# Substitutions in an antibody Fv against FliL

The target is the flagellar protein FliL from Gammaproteobacteria: MKIPFILLLALLSTTSVKAADYAYFGFEPSIVTNYVAVKKKMGYVRLTVELMIEDSSNYDVVEHHSPLLRDAIIDIIGQQPEAKVRSINGRHEIQRLCEERVKQLLEQETGKPLIKKLLFTQWLDN

The starting Fv, numbered sequentially along each chain, is: VH: QVQLVQSGAEVKKPGSSVKVSCKASGYTFINFLMHWVRQAPGQGLEWIGYINPKTGDTEYNQKFKDKATITADESTNTAYMELSSLRSEDTAVYYCARFNIYFGYWGQGTLVTVSS VL: DIQMTQSPSTLSASVGDRVTITCSASSSVEFLHWYQQKPGKAPKLLIYTASVLKSGVPARFSGSGSGTEFTLTISSLQPDDFATYYCHQTDDDSLTFGQGTKVEVK

A model of the two together, with the target as the first chain:
Amino acid sequence: MKIPFILLLALLSTTSVKAADYAYFGFEPSIVTNYVAVKKKMGYVRLTVELMIEDSSNYDVVEHHSPLLRDAIIDIIGQQPEAKVRSINGRHEIQRLCEERVKQLLEQETGKPLIKKLLFTQWLDN
Amino acid sequence: QVQLVQSGAEVKKPGSSVKVSCKASGYTFINFLMHWVRQAPGQGLEWIGYINPKTGDTEYNQKFKDKATITADESTNTAYMELSSLRSEDTAVYYCARFNIYFGYWGQGTLVTVSS
Amino acid sequence: DIQMTQSPSTLSASVGDRVTITCSASSSVEFLHWYQQKPGKAPKLLIYTASVLKSGVPARFSGSGSGTEFTLTISSLQPDDFATYYCHQTDDDSLTFGQGTKVEVK
Repeated sequence: MKIPFILLLALLSTTSVKAADYAYFGFEPSIVTNYVAVKKKMGYVRLTVELMIEDSSNYDVVEHHSPLLRDAIIDIIGQQPEAKVRSINGRHEIQRLCEERVKQLLEQETGKPLIKKLLFTQWLDN
Repeated sequence: QVQLVQSGAEVKKPGSSVKVSCKASGYTFINFLMHWVRQAPGQGLEWIGYINPKTGDTEYNQKFKDKATITADESTNTAYMELSSLRSEDTAVYYCARFNIYFGYWGQGTLVTVSS
Repeated sequence: DIQMTQSPSTLSASVGDRVTITCSASSSVEFLHWYQQKPGKAPKLLIYTASVLKSGVPARFSGSGSGTEFTLTISSLQPDDFATYYCHQTDDDSLTFGQGTKVEVK
């Protein structure tokens, strides 16, 4: 009487990790805008902003809307108080506001937010 | 939406004064400088001065330092420009403009005519 | 004060023409802007910081240049583009405009 030896094969399910297919759109030239100061003149800031695009095939669509997106970023930062502009935590809040607004505008124009992240890669306040 | 609405046209005699208003809406008034620009008939644009509505601080083009007085009323979101000792050369369209490195938004203009 | 000089003062053109307007500054500027003005209307911003197209402005408008020499280009003139164009600097407290360039029907 033969008992068949059953080899227990552990099926390692390879979870398919989607390859990240990001593209980066940089606003060129850098963005210059005022901010609210408590002194005689308004302050201004120069910043480099990049959009992390979730699917690289959306690059041309994001670029097409870039004047709208730049104008929205300028409007948000131009209304920020000096204390926010000059602090690390304040800049994180400004980044979140800009990211949320850019996603909202892209969704309005295209039906999807299209970006994962908005990044401030350089910030020079005056 | 940002809007700047100016007071209506004025006809004035030499030696009198005029106060032009610019009412702002669609943004936070104290967050931006308000500038004034003039345009004489058939002429180009000429900067007059500005106010910081948050602080009340002003700056003027040297040419207009003794002619124009710029003020703002935060409670009504309104900027004002008063022109004193009017002369026929002061006949122009006067614009208010919101500043953010550039003039993105302009009032419709106020014609001030100085004639005897 | 930084003086701004536009050339030409008047330009005659036809629909479809490529139009080029120049602006020279007496010293180096970074914050150079272009405005369009039609008779009886307020100026309208077209281009800011030399080359950035304002949202809602047609893509046929472009700006270039740096330092003391700047150019506004209309790639294919349309009927709506017959107007006066001004350059403007906001680098210093003089906030000077160019004298204007009138683009009129040939």

Nothing here is measured; all structures and effects on binding are predictions.

## VH N52D, VH I101Y and VL E30Q

It seems from the prediction that these substitutions, placed in the starting design, are highly unfavorable to binding. Originally, VH I101 in CDR-H3 packs against FliL V32, T33, N34 and Y44, VL E30 forms a salt bridge with FliL R46, and VH N52 grazes FliL A37. The variant cannot be docked reliably, so crowding by tyrosine and loss of the charge pair remain only possible causes.

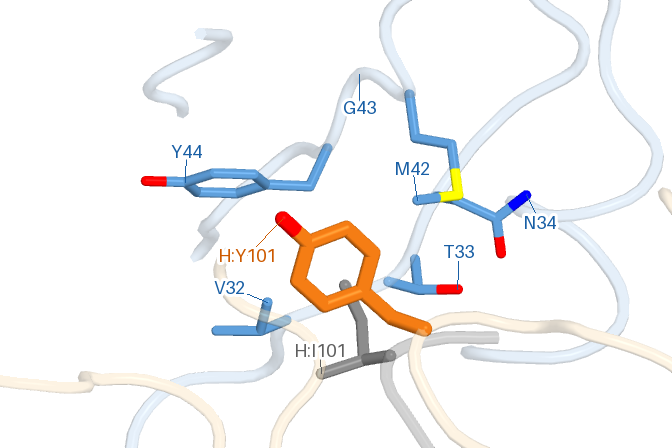
VH I101Y near FliL V32, T33, N34 and Y44, with the old side chain gray, the new one orange and target residues blue. Each close-up shows one of several predicted models, with close polar atoms joined by dashes; some don't hold up in repeat predictions, and the text doesn't count them.

## VH L33K and VL D93T

Here's the deal with this variant: it is predicted to bind worse. VH L33 in CDR-H1 rests on FliL M42, whereas lysine only brushes FliL K40 and K41. VL T93 gains packing on FliL K41, but adding a positive charge and removing a negative one probably suits this lysine-rich loop poorly.

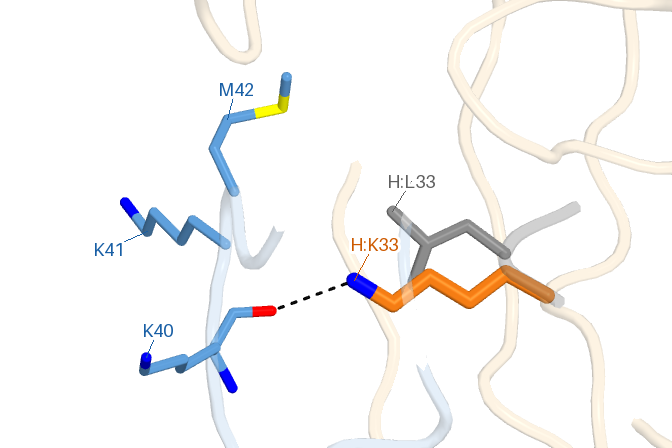
VH L33K beside FliL K40, K41 and M42.

## VH L33Q and VH I101L

This pair renders the binder less potent in the model. VH Q33 still reaches FliL M42, although it is a more polar partner. VH L101 keeps FliL V32 and N34 but loses T33 and Y44, suggesting that isoleucine's branching fits this strand surface better.

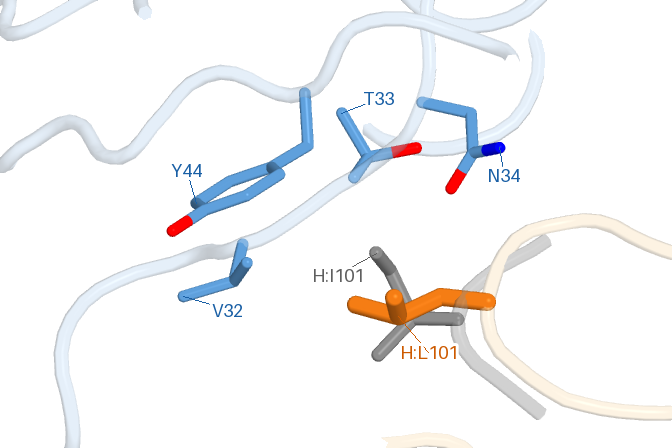
VH I101L against FliL V32, T33, N34 and Y44.

## VH N31Y and VL E30Y

VH N31Y with VL E30Y: a worse binder, by prediction. VH N31 packs on FliL V36 and Q79 and hydrogen-bonds to the Q79 backbone; tyrosine retains only the Q79 packing. VL Y30 replaces the salt bridge to FliL R46 with a hydrogen bond. Either loss could matter.

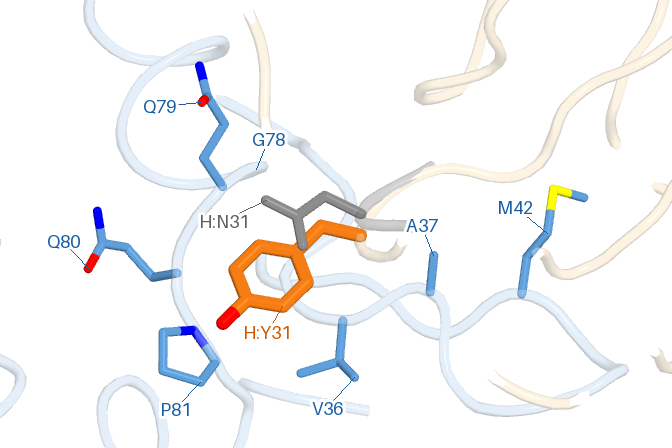
VH N31Y near FliL V36, G78 and Q79.

## VL F31H and VL V52A

This form of the binder is expected to grip FliL more tightly, and it becomes the current lead. VL H31 in CDR-L1 keeps phenylalanine's contact with FliL V32 but loses Y44. VL A52 in CDR-L2 packs on FliL P29 and R70, as valine did. Elsewhere, VL Y48 gains a hydrogen bond to FliL R70, and VH Y50 meets FliL K41. Smaller side chains may let the Fv settle closer, though neither substitution is tested alone.

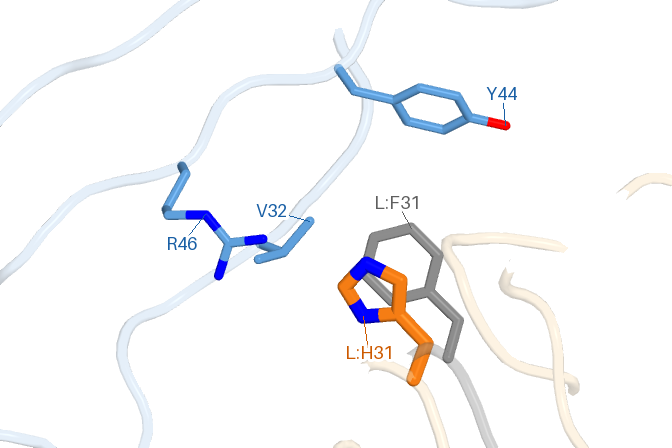
VL F31H beside FliL V32, Y44 and R46.

## VH F32G, VH E59W and VL E30R

In the current lead, these substitutions appear strongly unfavorable to predicted binding. Glycine removes the VH F32 ring from FliL Q79. VH W59 packs on FliL K41 but gives up glutamate's salt bridge to K40. VL R30 puts a positive charge beside FliL R46, likely turning attraction into repulsion.

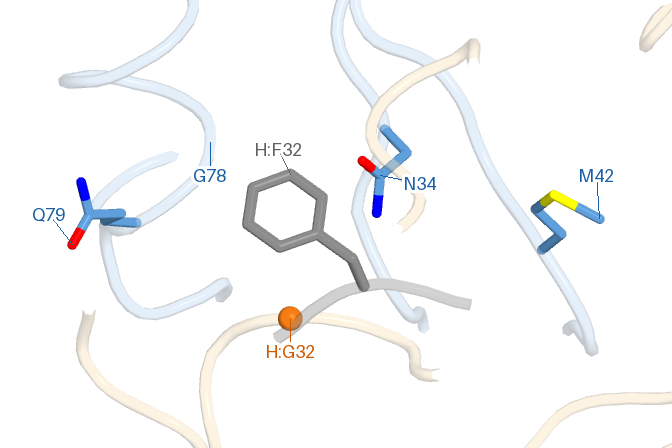
VH F32G near FliL N34, G78 and Q79.

## VH F99L, VL Y48N and VL L53F

The prediction for this variant is much worse binding. In the lead, framework residue VL Y48 hydrogen-bonds to FliL R70 and D71 and packs on R70 and I74. VL L53 touches FliL P67, and VH F99 skims FliL N34 and Y44. No dependable complex emerges, but asparagine is plausibly too short to do tyrosine's work on the target helix.

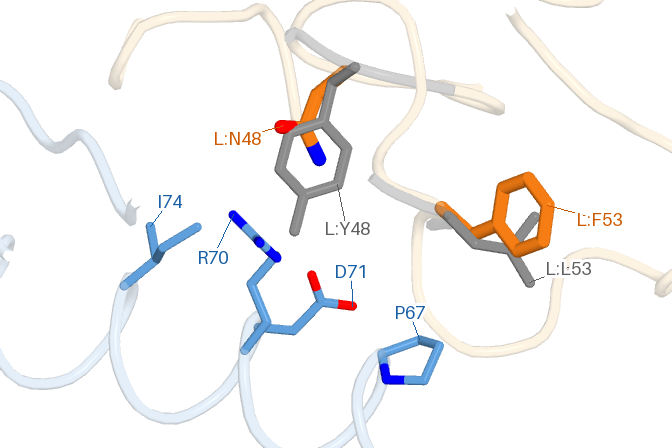
VL Y48N and VL L53F facing FliL P67, R70, D71 and I74.

## VL S55Q

VL S55Q renders the binder neither more nor less potent in the model, so the lead stands. Serine packs on FliL P67 and D71, with a backbone hydrogen bond to D71. Glutamine packs on FliL L68 and D71 and bonds to the L68 backbone instead, apparently an even trade.

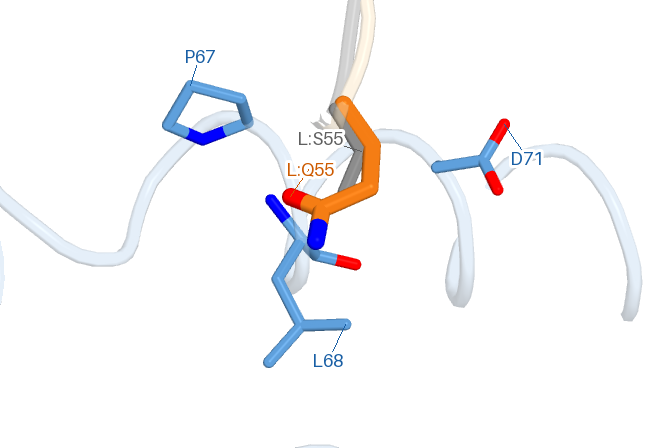
VL S55Q beside FliL P67, L68 and D71.

## VH L33M

VH L33M: a better predicted binder, and the new lead. Methionine keeps leucine's contact with FliL M42 and adds K41. Its flexible, uncharged chain probably lies well along the hydrocarbon part of that lysine. Nearby, VH N31 gains a backbone hydrogen bond to FliL N34 while losing its bond to Q79, and VH F32 gains packing on FliL N34.

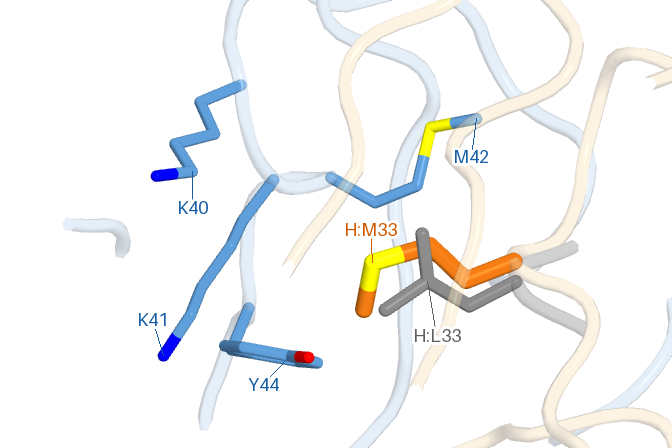
VH L33M against FliL K40, K41 and M42.

## VH K54S, VH F99M and VL T49L

This form is expected to grip the target far less tightly. VH K54 in CDR-H2 lies on FliL V36 and V38, while serine hardly reaches A37. VH M99 gains a backbone bond to FliL N34 but loses phenylalanine's packing on Y44. VL T49L shifts contact from FliL P29 to V32. The lost hydrophobic packing may outweigh the gains.

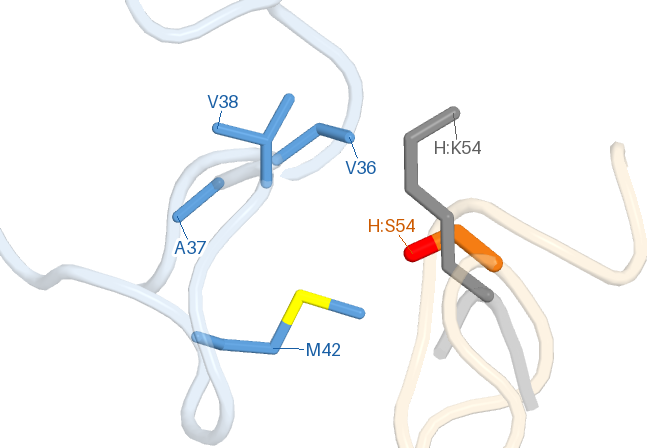
VH K54S near FliL V36, A37 and V38.

## VH N31G and VH F32Y

These substitutions seem unfavorable to binding in the model. VH G31 loses asparagine's packing on FliL V36 and the backbone bond to N34. VH Y32 stays on FliL G78 and Q79 but also loses N34. Glycine's flexibility may loosen CDR-H1, though the added hydroxyl could contribute.

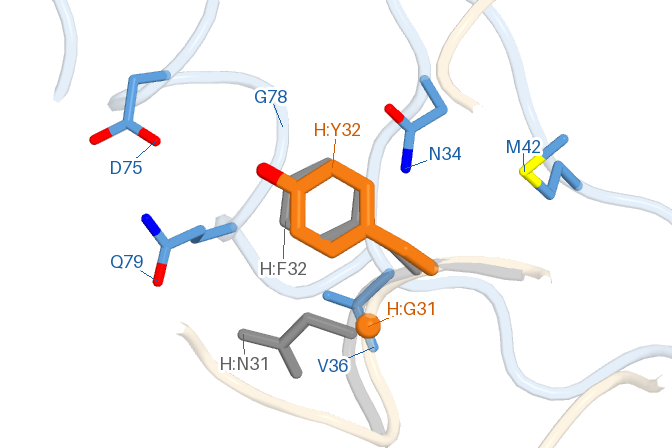
VH N31G and VH F32Y near FliL N34, V36, G78 and Q79.

## VH F99P

Here's the deal with VH F99P: it is predicted to bind far worse. Proline touches FliL M42 in place of phenylalanine's partner, Y44, and VH N31, Y50 and N52 each lose a contact. Removing the aromatic ring while constraining the CDR-H3 backbone probably disturbs the neighboring loops.

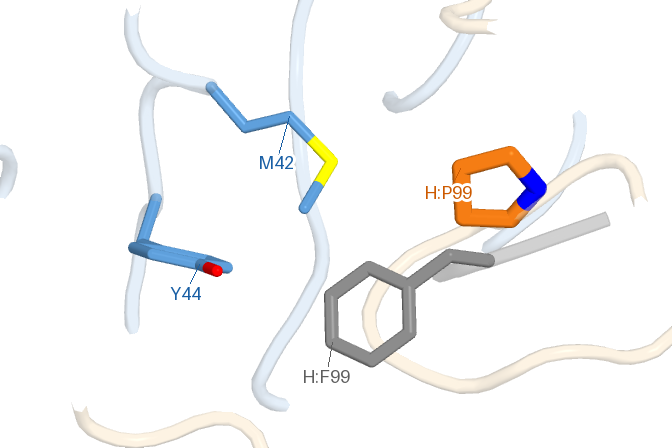
VH F99P beside FliL M42 and Y44.

## VH K54L

VH K54L leaves predicted potency about the same, and the lead is unchanged. Leucine keeps lysine's packing on FliL V38 but loses V36. The positive charge therefore looks dispensable, provided a hydrocarbon chain still reaches this loop.

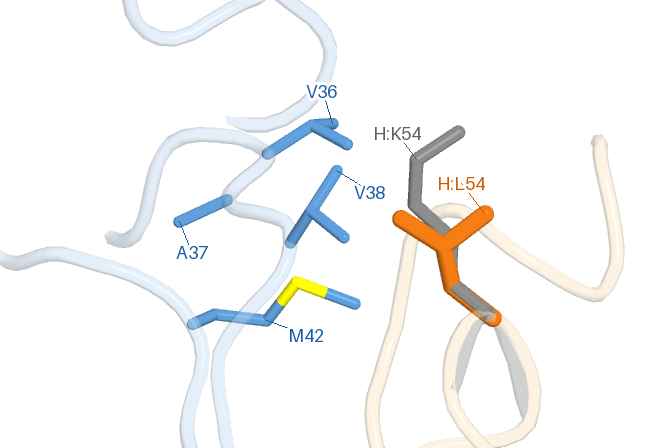
VH K54L near FliL V36, A37 and V38.

## VH N52H, VH I101D and VH Y102D

These three together: a much worse binder, by prediction. In the lead, VH N52 hydrogen-bonds to the FliL K39 backbone, VH I101 packs on FliL V32 and Y44, and VH Y102 grazes FliL I74. The variant's placement is too uncertain to read, but burying two aspartates beside these largely nonpolar residues would likely be costly.

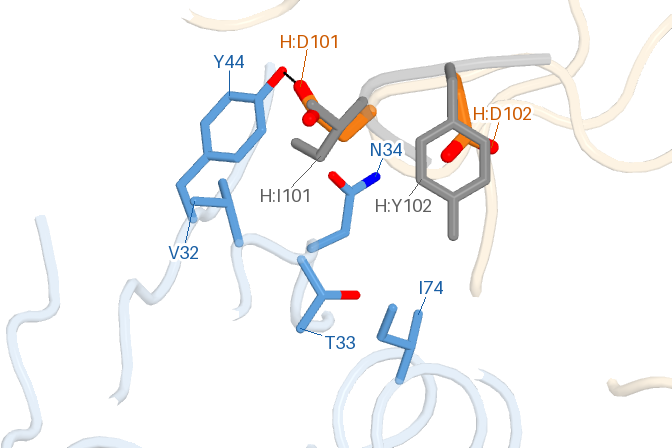
VH I101D and VH Y102D near FliL V32, Y44 and I74.

## VH N100T and VL E30Y

This form is expected to grip FliL far less tightly, and it has no trustworthy bound structure. VH N100 normally hydrogen-bonds to FliL T33 and the N34 backbone, which shorter threonine may be unable to match. Tyrosine again removes the charge that VL E30 offers FliL R46.

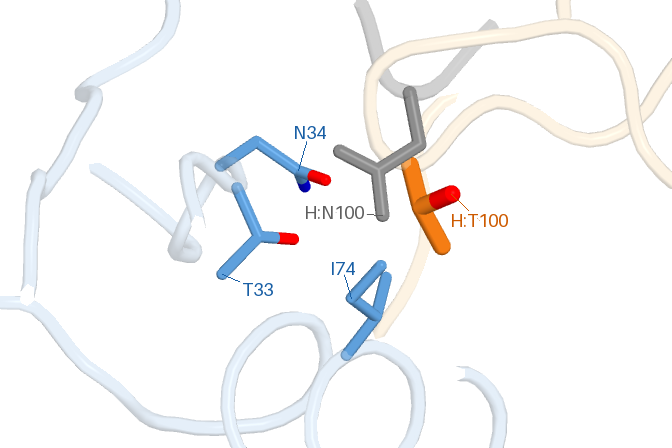
VH N100T beside FliL T33, N34 and I74.

## VH I30T, VH K54L and VL H31F

Placed in the current lead, these substitutions are predicted to favor binding, and all are kept. VH T30, like isoleucine, makes only glancing contact around FliL M42. VH L54 packs on FliL V38, the restored VL F31 meets FliL V32 as histidine did, and VH N31 regains its hydrogen bond to FliL Q79. These modest changes do not clearly explain the gain. VH K54L was neutral alone, which points to the other two or to the combination.

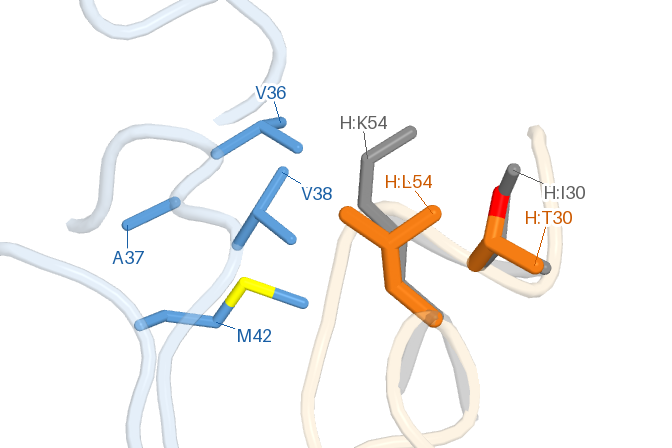
VH I30T and VH K54L near FliL V36, V38 and M42.

## The resulting Fv

The best design carries VH I30T, L33M and K54L with VL V52A, and is predicted to bind far better than the start: VH: QVQLVQSGAEVKKPGSSVKVSCKASGYTFTNFMMHWVRQAPGQGLEWIGYINPLTGDTEYNQKFKDKATITADESTNTAYMELSSLRSEDTAVYYCARFNIYFGYWGQGTLVTVSS VL: DIQMTQSPSTLSASVGDRVTITCSASSSVEFLHWYQQKPGKAPKLLIYTASALKSGVPARFSGSGSGTEFTLTISSLQPDDFATYYCHQTDDDSLTFGQGTKVEVK

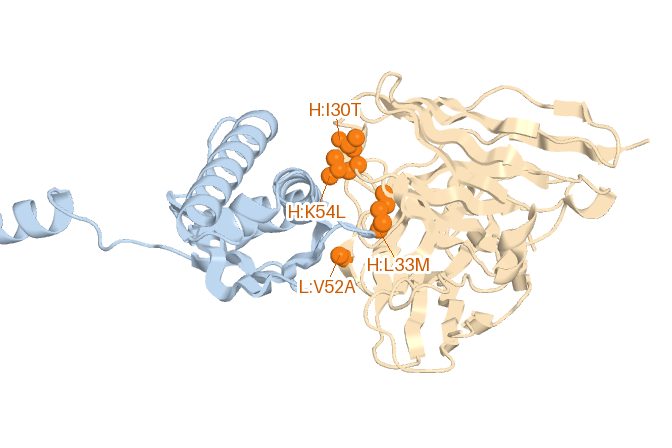
The final complex, with FliL pale blue, the Fv pale orange and side chains that differ from the start as orange spheres.

## What FliL wants from a binder

Against the FliL strands, the predictions favor an aromatic VH F99 on Y44, a branched hydrophobic VH I101 on V32 and Y44, and the amide of VH N100 bonding to T33 and N34. VH N31 and F32 span FliL N34 and Q79.

On the FliL loop from V36 to M42, they favor flexible, nonpolar methionine at VH 33, the only substitution that helps in isolation, and leucine or lysine at VH 54. Along the FliL helix, they favor keeping VL Y48 on R70, D71 and I74, with small alanine at VL 52 and either serine or glutamine at VL 55.

The modelled interface also pairs charges: VL E30 with FliL R46, VH E59 with FliL K40, VL D93 with FliL K41, and VL K54 with FliL D71. The predictions argue against proline at VH 99 and, less directly because those substitutions come in groups, against new positive charges near FliL's basic residues, acids at VH 101 and 102, and glycine at VH 31 or 32.